Student: The target here is annotated as a plasmid stabilization system protein from Pseudomonadota, and the chain shown may be only one domain of it. The binder is a nanobody, with both chains numbered sequentially from their first residue. These are the starting sequences.

Target: MPQVKISPRARTDLIRLYTFLAEKDERVAIKAIDTIEAAFIPLTHLPMIGRVVEESLRELAIDFGRSGYFALYDFDQDIDTVVILAIRHQRENDYK

Starting nanobody: QVQLAESGGGLVQAGGSLRLSCAASGRTFEILIMGWFRQAPGKERDFVAGIPWDDGTPYYADSVKGRFTITRDNYKNTLYLQMDSLKPEDTAVYYCKGFVISADTGGLASVWGQGTLVTVSS

Structure prediction before any mutation:
Amino acid sequence: MPQVKISPRARTDLIRLYTFLAEKDERVAIKAIDTIEAAFIPLTHLPMIGRVVEESLRELAIDFGRSGYFALYDFDQDIDTVVILAIRHQRENDYK
Amino acid sequence: QVQLAESGGGLVQAGGSLRLSCAASGRTFEILIMGWFRQAPGKERDFVAGIPWDDGTPYYADSVKGRFTITRDNYKNTLYLQMDSLKPEDTAVYYCKGFVISADTGGLASVWGQGTLVTVSS
């Protein structure tokens, strides 16, 4: 089964997304991180469910309330590994 | 895997203080975010305080602001909750929760502690 790893940039994104929500409502911030974590579980057995961006690069849509997040990831079939490269809120223009 | 162990709970009179600890242990890991939650009898588990591990900026539920202080010790991988001016409505089982990255697998995981009971008598 594929392993799902979190890149250094995605770790920074998780903290940034948490902090943004926590300044308004910490309960929502925690729930958002829980939702993102849960959204990665299907990648452990269906690594190709994200929308193809280019070649091995894919984007997973993650619903949260009336909006959500996008996770940019790469799936390397040779080593059976998904790497989460970046995470953003759906209303952000691009990954940070 | 990572385990969280709470301690410091007990019985205290209203107006008193307690300090809770949550020690994170296990195989090599990086803590991203930790927090305290509580569950009063007959109620859902509710947020108390949270802290991102890198910069340490704390966040609090409105009901505990000014009375509770969350801190962390990066060296000991331990989270603390100093609870002052305790009220009977603070009576609950207090849980520690962490979001961590496993150094072995690189994966994101969330972990709960077993809980520690705090009883505030009037």

What does the site look like?

Tutor: One caution first: the structures and the outcomes we discuss are all computed, not measured, so real binding could turn out differently. The modelled site is mostly helical. The target's Arg11, Leu14, Tyr18, Ala22, Glu23, Glu26, Arg27, Ile30, Ile33, Asp34 and Glu37 line it, and Ile6 on a neighbouring strand adds an edge. It mixes greasy patches with charges of both signs.

The nanobody meets it with all three CDR loops and some framework. In CDR1, Glu30 forms a salt bridge with the target's Arg11, and Ile33 rests on its Tyr18. In CDR2, Pro52 and Tyr59 also cover Tyr18, with Tyr59 reaching on to Ala22, Glu23 and Glu26. Framework Asp46 pairs with Arg27. In CDR3, Lys97 pairs with Asp34, Phe99 sits on Ile30, Ile33 and Asp34, Leu108 fills a space between Ile6, Leu14 and Glu37, and Ser110 hydrogen-bonds to Glu37.

Student: Take p.Gly107Gln first, in CDR3. Glycine has no side chain, and glutamine is long and polar. What happens?

Tutor: Binding is predicted to be essentially unchanged, so the start stays the running best. Gly107 only grazes the target's Val4, Lys5 and Ile6, and Gln107 only grazes Gln3 and Val4. The binder's Leu108 loses its contact with Leu14. The position probably tolerates the swap because it sits at the margin of the interface.

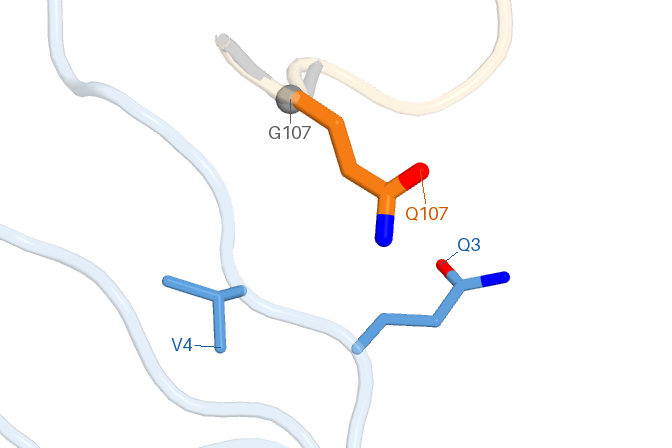
Close-up of p.Gly107Gln, with the old side chain in gray, the new one in orange and the target's Gln3 and Val4 in blue. In every panel, a dashed line is a polar contact in that particular model; the description keeps to bonds found in a majority of the models.

Student: The next variant is p.Leu32Tyr/Tyr59Asp/Leu108Ile, with one swap in each CDR. How does it fare?

Tutor: It is predicted to bind far worse, and the running best stands. The model finds no placement it can trust, so there are no new contacts to read. In the running best, Leu32 lightly touches the target's Arg11, Leu14 and Ile15, while Tyr59 and Leu108 are both well buried. Asp59 would bring a negative charge towards Glu23 and Glu26, which is a plausible source of trouble, but the three swaps can't be separated.

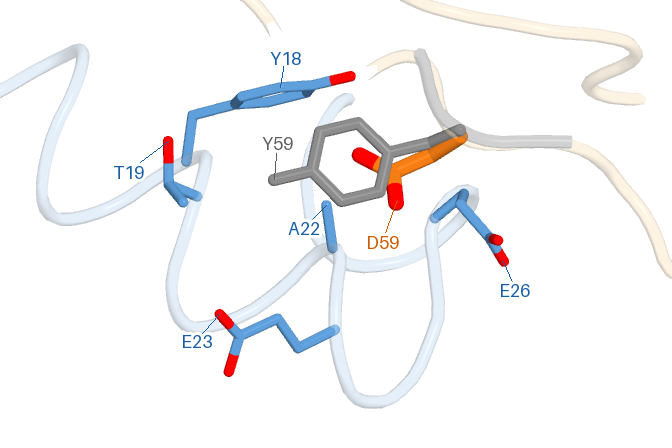
Close-up of p.Tyr59Asp with the target's Tyr18, Thr19, Ala22, Glu23 and Glu26.

Student: Now p.Phe99Asn alone. It trades a CDR3 aromatic for a small polar side chain against Ile30, Ile33 and Asp34.

Tutor: By the score it is level with the running best, which doesn't change. Phe99 packs against all three of those target residues, whereas Asn99 gives that up for a hydrogen bond to Asp34. The likely reading is a trade, with a polar contact making up for lost greasy surface.

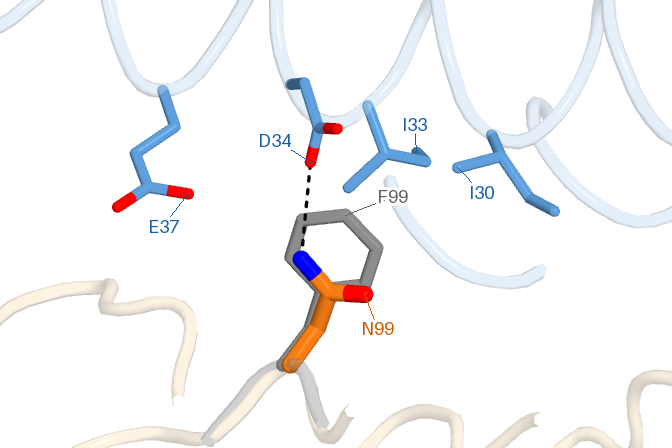
Close-up of p.Phe99Asn with the target's Ile30, Ile33, Asp34 and Glu37.

Student: And p.Gly50Val/Ser110Arg? The first adds bulk in CDR2, and the second puts a positive charge near the target's acids.

Tutor: The modelled interaction gets much weaker, and the running best is kept. That is surprising from the contacts alone. Val50 packs on the target's Tyr18 and Ile30, where Gly50 only brushed Tyr18. Arg110 forms salt bridges with Asp34 and Glu37, replacing Ser110's hydrogen bonds to Glu37. The one listed loss is the binder's Leu108 against Leu14, which hardly accounts for so large a drop.

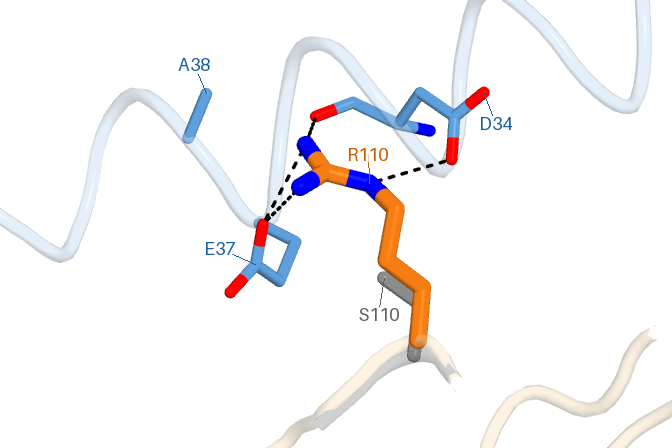
Close-up of p.Ser110Arg with the target's Asp34, Glu37 and Ala38.

Student: What about p.Ile33Val/Ser110Asn, a slightly smaller CDR1 side chain and a slightly larger polar one in CDR3?

Tutor: The pair is predicted to be harmful, and the running best holds. The whole nanobody shifts on the target. Val33 still covers Tyr18 and adds Ile15, but Asn110 now bonds to Asp34 and leaves Glu37. Elsewhere the binder's Pro52 and Tyr59 lose Tyr18, and Lys97 loses its salt bridge with Asp34. Those losses probably outweigh new contacts from Leu32 and Phe37, though neither swap can be blamed alone.

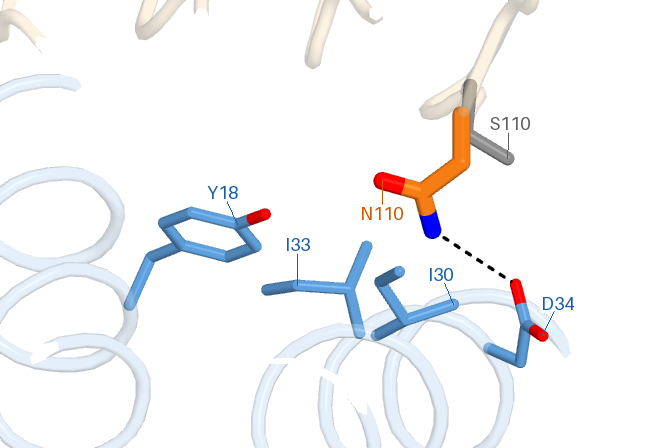
Close-up of p.Ser110Asn, with the old binder laid onto the new pose, and the target's Tyr18, Ile30, Ile33 and Asp34.

Student: Back to position 99, with p.Phe99Tyr. It keeps the ring and adds a hydroxyl.

Tutor: This swap is predicted to boost binding, and it becomes the running best, so Tyr99 is carried forward. The ring still packs on the target's Ile33 and Asp34, though no longer on Ile30, and the side chain gains a hydrogen bond to Asp34. Since it is a single swap, the gain belongs to it. Tyrosine probably suits this spot because it offers aromatic surface and a polar group together.

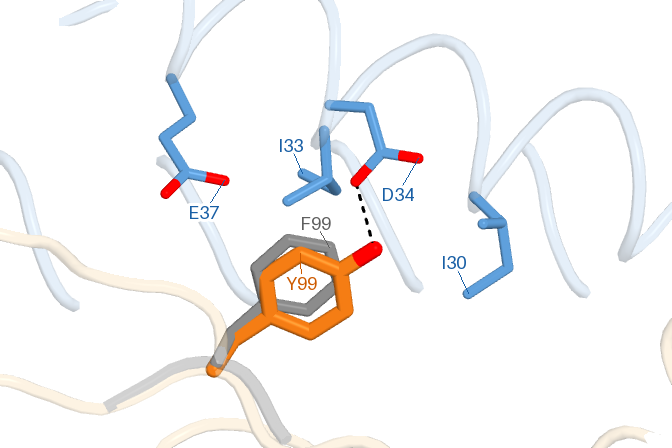
Close-up of p.Phe99Tyr with the target's Ile30, Ile33, Asp34 and Glu37.

Student: On top of Tyr99, consider p.Leu32Gly/Gly50Lys/Gly106Val. What do those positions do beforehand?

Tutor: The variant is far inferior by the score, so the Tyr99 design remains the running best. Beforehand, Leu32 packs on the target's Ile15, Gly50 just touches Tyr18, and Gly106 pairs backbone to backbone with Ile6. The model can't place this variant reliably, so the fate of those contacts is unknown. Removing Leu32's nonpolar side chain may hurt, but so may either of the other swaps.

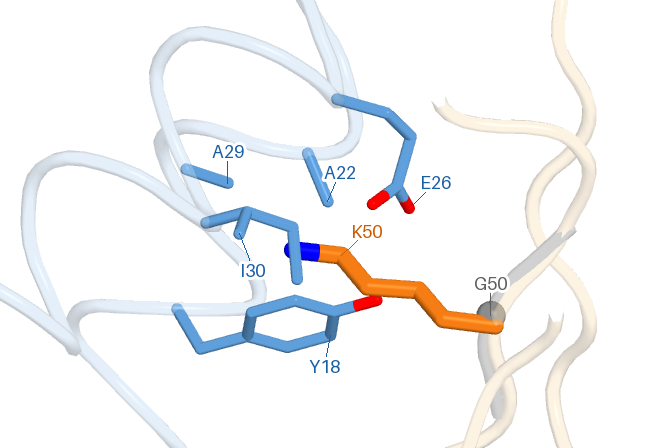
Close-up of p.Gly50Lys, with the variant laid onto the earlier design's pose, and the target's Tyr18, Ala22, Glu26, Ala29 and Ile30.

Student: Then p.Leu32Val/Tyr59Trp/Tyr99Ile, which is nonpolar or aromatic throughout.

Tutor: Binding is predicted to diminish sharply, and the running best is unchanged. Val32 holds Ile15 and adds Arg11. Trp59 keeps Tyr18 and Ala22 and hydrogen-bonds to Glu26, but no longer covers Glu23. Ile99 packs on Tyr18 and Ile33 and loses both contacts with Asp34. As isoleucine's side chain can't hydrogen-bond, that last change may matter, but the swaps came together and several other contacts moved too.

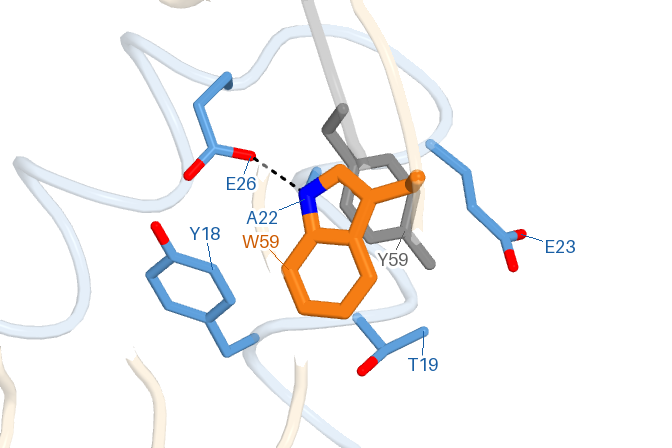
Close-up of p.Tyr59Trp with the target's Tyr18, Thr19, Ala22, Glu23 and Glu26.

Student: Next is p.Gly107Tyr/Leu108Ala/Ser110Arg, all within CDR3.

Tutor: It is predicted to bind far worse, leaving the running best in place. The model moves the nanobody to a different part of the target. Tyr107 has no lasting contact, Ala108 only skims Leu85, and Arg110 finds Asp74 and Asp76, with a side-chain hydrogen bond to the backbone of Phe75. Alanine is too small to replace Leu108's greasy contact with Ile6 and Leu14, which may help explain the loss of the original site. The trio doesn't show which swap is responsible.

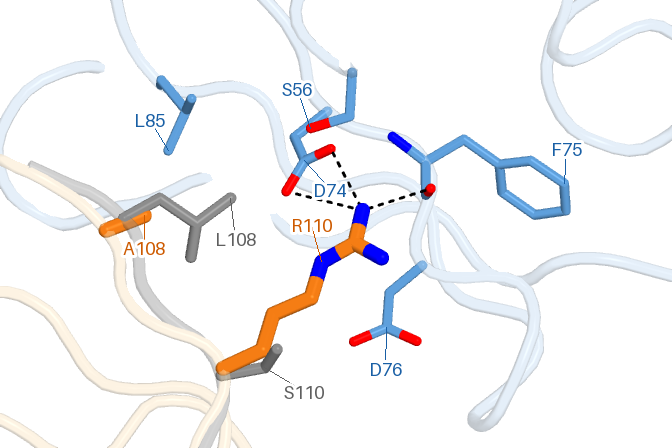
Close-up of p.Leu108Ala and p.Ser110Arg, with the old binder laid onto the new pose, and the target's Ser56, Asp74, Phe75, Asp76 and Leu85.

Student: How about p.Tyr59Ser/Leu108Arg? One shrinks an aromatic, and the other puts a charge where a leucine sits.

Tutor: The modelled interaction becomes far weaker, and the running best survives. No trustworthy placement emerges. What is at stake is Tyr59's cover over Tyr18, Ala22, Glu23 and Glu26, and Leu108's place among Ile6, Leu14 and Glu37. Serine offers much less surface, and arginine's charge is probably a poor match for the nonpolar part of the Leu108 site, but the two effects aren't isolated.

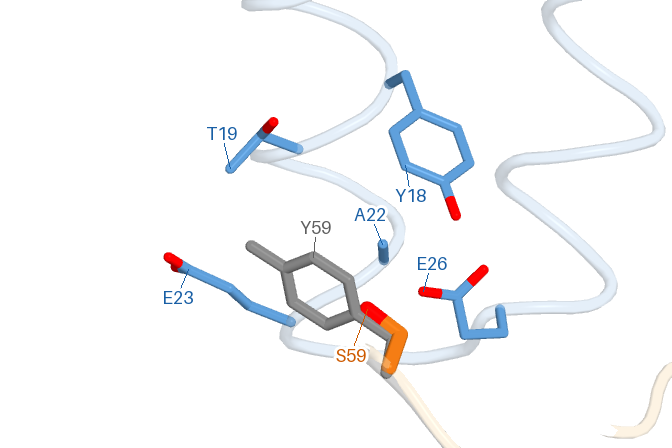
Close-up of p.Tyr59Ser, with the variant laid onto the earlier design's pose, and the target's Tyr18, Thr19, Ala22, Glu23 and Glu26.

Student: Now a single swap, p.Gly50Met, a long nonpolar side chain in CDR2.

Tutor: It is predicted to be harmful, so Gly50 stays in the running best. Met50 does gain a contact, packing on the target's Ile30, and the binder's Ile33 picks up Ile15. In exchange, Leu108 loses Leu14. The added bulk probably costs more than its new contact returns, and here the effect does belong to position 50.

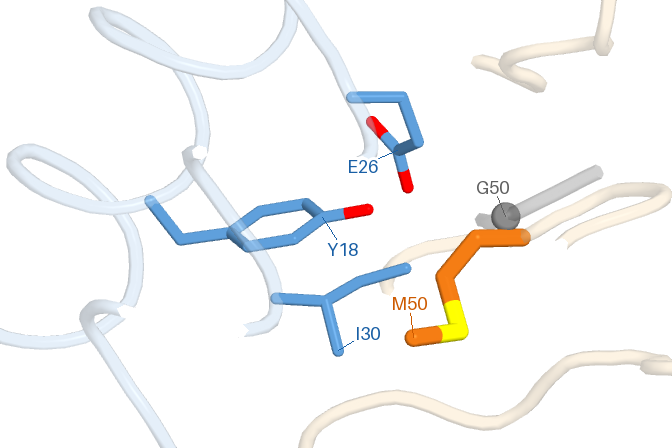
Close-up of p.Gly50Met with the target's Tyr18, Glu26 and Ile30.

Student: Consider p.Glu30Asp/Gly107Ala/Leu108Phe: a shorter acid, a methyl group and a larger greasy side chain.

Tutor: Together they are predicted to be helpful, and all three join Tyr99 in the new running best. Asp30 keeps the salt bridge with Arg11, and Ala107 still only grazes Val4. Phe108 holds Ile6, Leu14 and Glu37 and adds Ile33 and Phe40. Elsewhere, the binder's Leu32 gains Leu14 and its Asp54 gains a salt bridge with Arg11. The larger nonpolar surface of Phe108 is a likely contributor, but the credit remains shared.

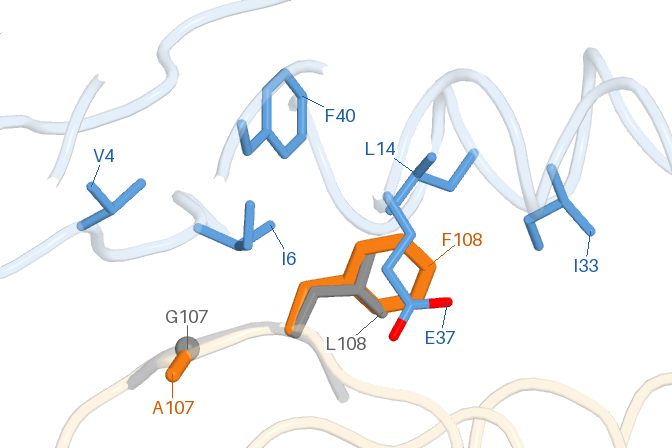
Close-up of p.Gly107Ala and p.Leu108Phe with the target's Val4, Ile6, Leu14, Ile33, Glu37 and Phe40.

Student: From there, p.Leu32Pro/Ile51Val. Leu32 now packs on Arg11 and Leu14, and Ile51 merely touches Tyr18.

Tutor: The pair is far inferior by the score, and the running best is retained. Yet the contacts look much alike: Pro32 rests on Arg11 and Ile15, and Val51 touches Tyr18 as lightly as before. Phe108 drops Ile33, while Asp30 and Asp54 gain packing. Nothing in that list explains such a large loss.

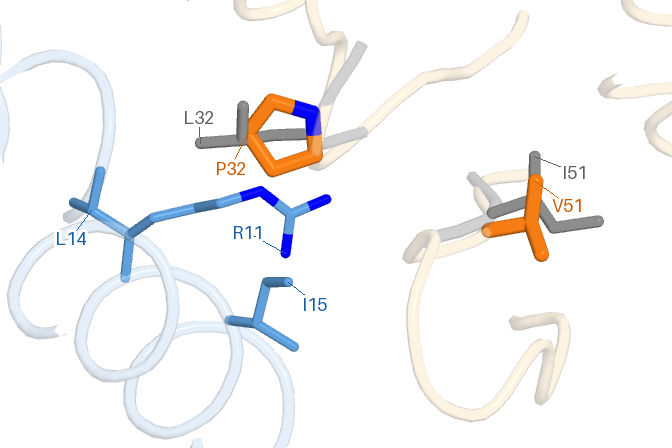
Close-up of p.Leu32Pro and p.Ile51Val with the target's Arg11, Leu14 and Ile15.

Student: And p.Leu32Glu/Phe108Tyr? Glutamate would sit near the target's Arg11, and tyrosine is just phenylalanine plus a hydroxyl.

Tutor: Even so, binding is predicted to fall steeply, and the running best doesn't move. The model reaches no dependable placement, so an attraction between Glu32 and Arg11 can't be confirmed. Both swaps add polarity where the running best has nonpolar side chains, against Leu14 at position 32 and against Ile6, Leu14, Ile33 and Phe40 at position 108. That may be the problem, though not provably from one swap or the other.

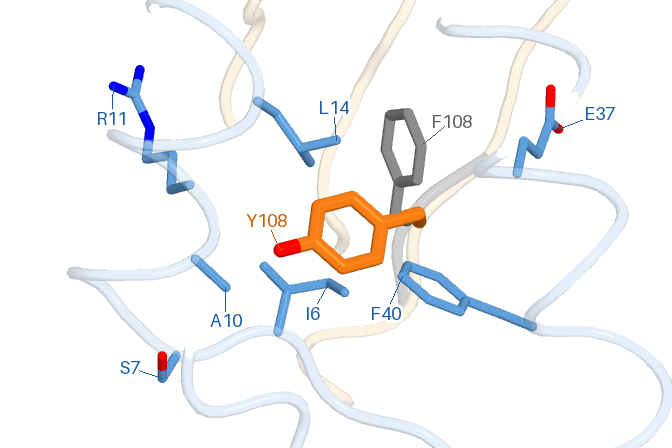
Close-up of p.Phe108Tyr, with the variant laid onto the earlier design's pose, and the target's Ile6, Ser7, Ala10, Arg11, Leu14, Glu37 and Phe40.

Student: What of p.Leu32Pro/Gly106Tyr/Phe108Thr?

Tutor: This one is predicted to bind much worse, and the running best continues. Again the model can't commit to a pose. The swaps touch Leu32's packing, Gly106's backbone pairing with Ile6 and Phe108's broad nonpolar contact. Threonine is smaller and more polar than phenylalanine, so it probably fills that last site poorly, but the separate costs are unknown.

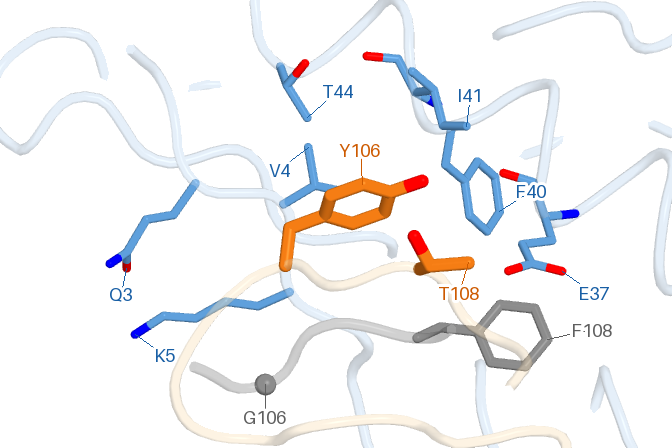
Close-up of p.Gly106Tyr and p.Phe108Thr, with the variant laid onto the earlier design's pose, and the target's Gln3, Val4, Lys5, Glu37, Phe40, Ile41 and Thr44.

Student: Then p.Ile33Trp/Asp54Tyr, two aromatics near Tyr18 and Arg11.

Tutor: The pair is predicted to weaken binding, and neither swap is kept. Trp33 does well on paper, packing on Tyr18 and Ile30 and hydrogen-bonding to Tyr18. Tyr54, however, loses Asp54's salt bridge with Arg11 and barely meets Ile15. Leu32 also loses Leu14, and Tyr99 no longer packs on Asp34. The lost charge pairing is a plausible part of the cost.

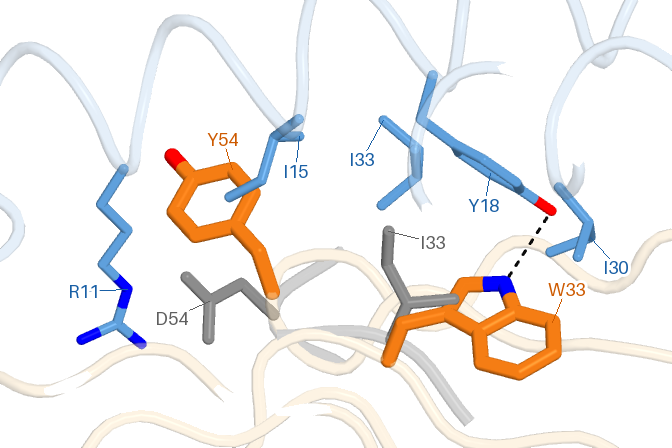
Close-up of p.Ile33Trp and p.Asp54Tyr with the target's Arg11, Ile15, Tyr18, Ile30 and Ile33.

Student: Next, p.Tyr59Phe/Thr105Val. Each removes a hydroxyl.

Tutor: The variant is inferior by the score, so Tyr59 and Thr105 remain. Phe59 still covers Tyr18, Ala22 and Glu23 and adds Thr19, but it loses Glu26. Residue 105 grazes Gln3 and Lys5 either way. Losing the tyrosine's polar group near those acids may be what hurts, though Val105 can't be ruled out.

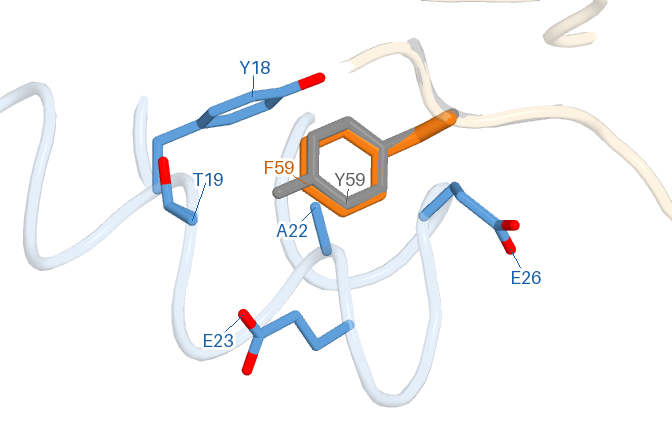
Close-up of p.Tyr59Phe with the target's Tyr18, Thr19, Ala22, Glu23 and Glu26.

Student: And p.Pro52Val/Ala109His, in CDR2 and CDR3?

Tutor: The modelled interaction gets stronger, and both swaps enter the running best. The contacts barely register it. Val52 packs on Tyr18 as Pro52 did, His109 brushes Glu37 as Ala109 did, and Asp30 now packs on Arg11 besides its salt bridge. They don't clearly explain the gain or divide it between the swaps.

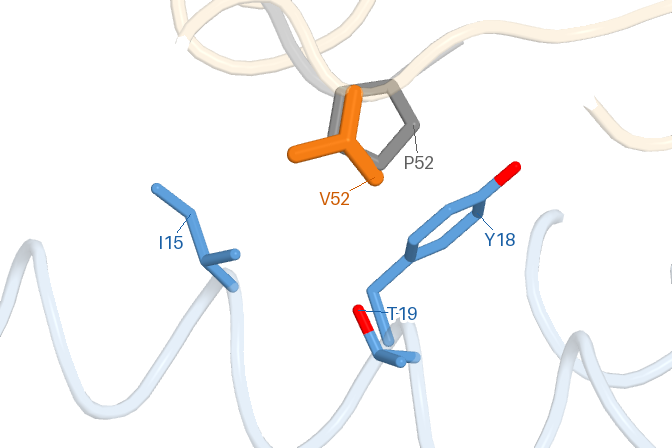
Close-up of p.Pro52Val with the target's Ile15, Tyr18 and Thr19.

Student: So where does the design end up?

Tutor: That was the last variant, so this running best is the overall best. It carries p.Glu30Asp/Pro52Val/Phe99Tyr/Gly107Ala/Leu108Phe/Ala109His and is predicted to bind far better than the start, with a confidently modelled interface.

Final nanobody: QVQLAESGGGLVQAGGSLRLSCAASGRTFDILIMGWFRQAPGKERDFVAGIVWDDGTPYYADSVKGRFTITRDNYKNTLYLQMDSLKPEDTAVYYCKGYVISADTGAFHSVWGQGTLVTVSS

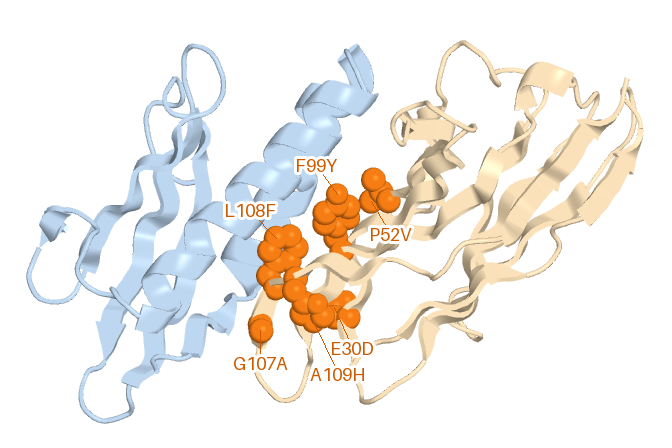
The whole final complex, with the target in pale blue, the binder in pale orange and the side chains that differ from the start as orange spheres.

Student: What does this target want from a binder, then?

Tutor: The predictions favor a nonpolar core ringed by matched polar contacts. The clearest lessons come from single swaps. At position 99, an aromatic with a hydroxyl is favored, since Tyr99 both packs beside the target's Asp34 and hydrogen-bonds to it. At position 50, glycine is favored over methionine, and the variants with valine or lysine there also fall, though in company.

The rest is less certain because the swaps came together. Position 108 seems to want a large, wholly nonpolar side chain between Ile6, Leu14, Ile33, Glu37 and Phe40. Phenylalanine arrives with a gain, while every variant with isoleucine, alanine, arginine, tyrosine or threonine there does much worse. Leucine looks best kept at 32, and tyrosine at 59 over Tyr18, Ala22, Glu23 and Glu26, as no variant changing either one improves on the running best. The same holds for isoleucine at 33.

For charge, keep acids at 30 and 54 facing Arg11, Asp46 facing Arg27, and Lys97 facing Asp34. Keep Ser110 on Glu37 too: arginine there forms salt bridges, yet both variants carrying it fall far behind. Gly106, which pairs with Ile6 through its backbone, is also best left alone. The margin at 107 is more forgiving, with glutamine neutral by itself, and valine at 52 is acceptable against Tyr18.

Above all, avoid judging a swap by its new contacts alone. Several variants here gain contacts and are still predicted to bind worse.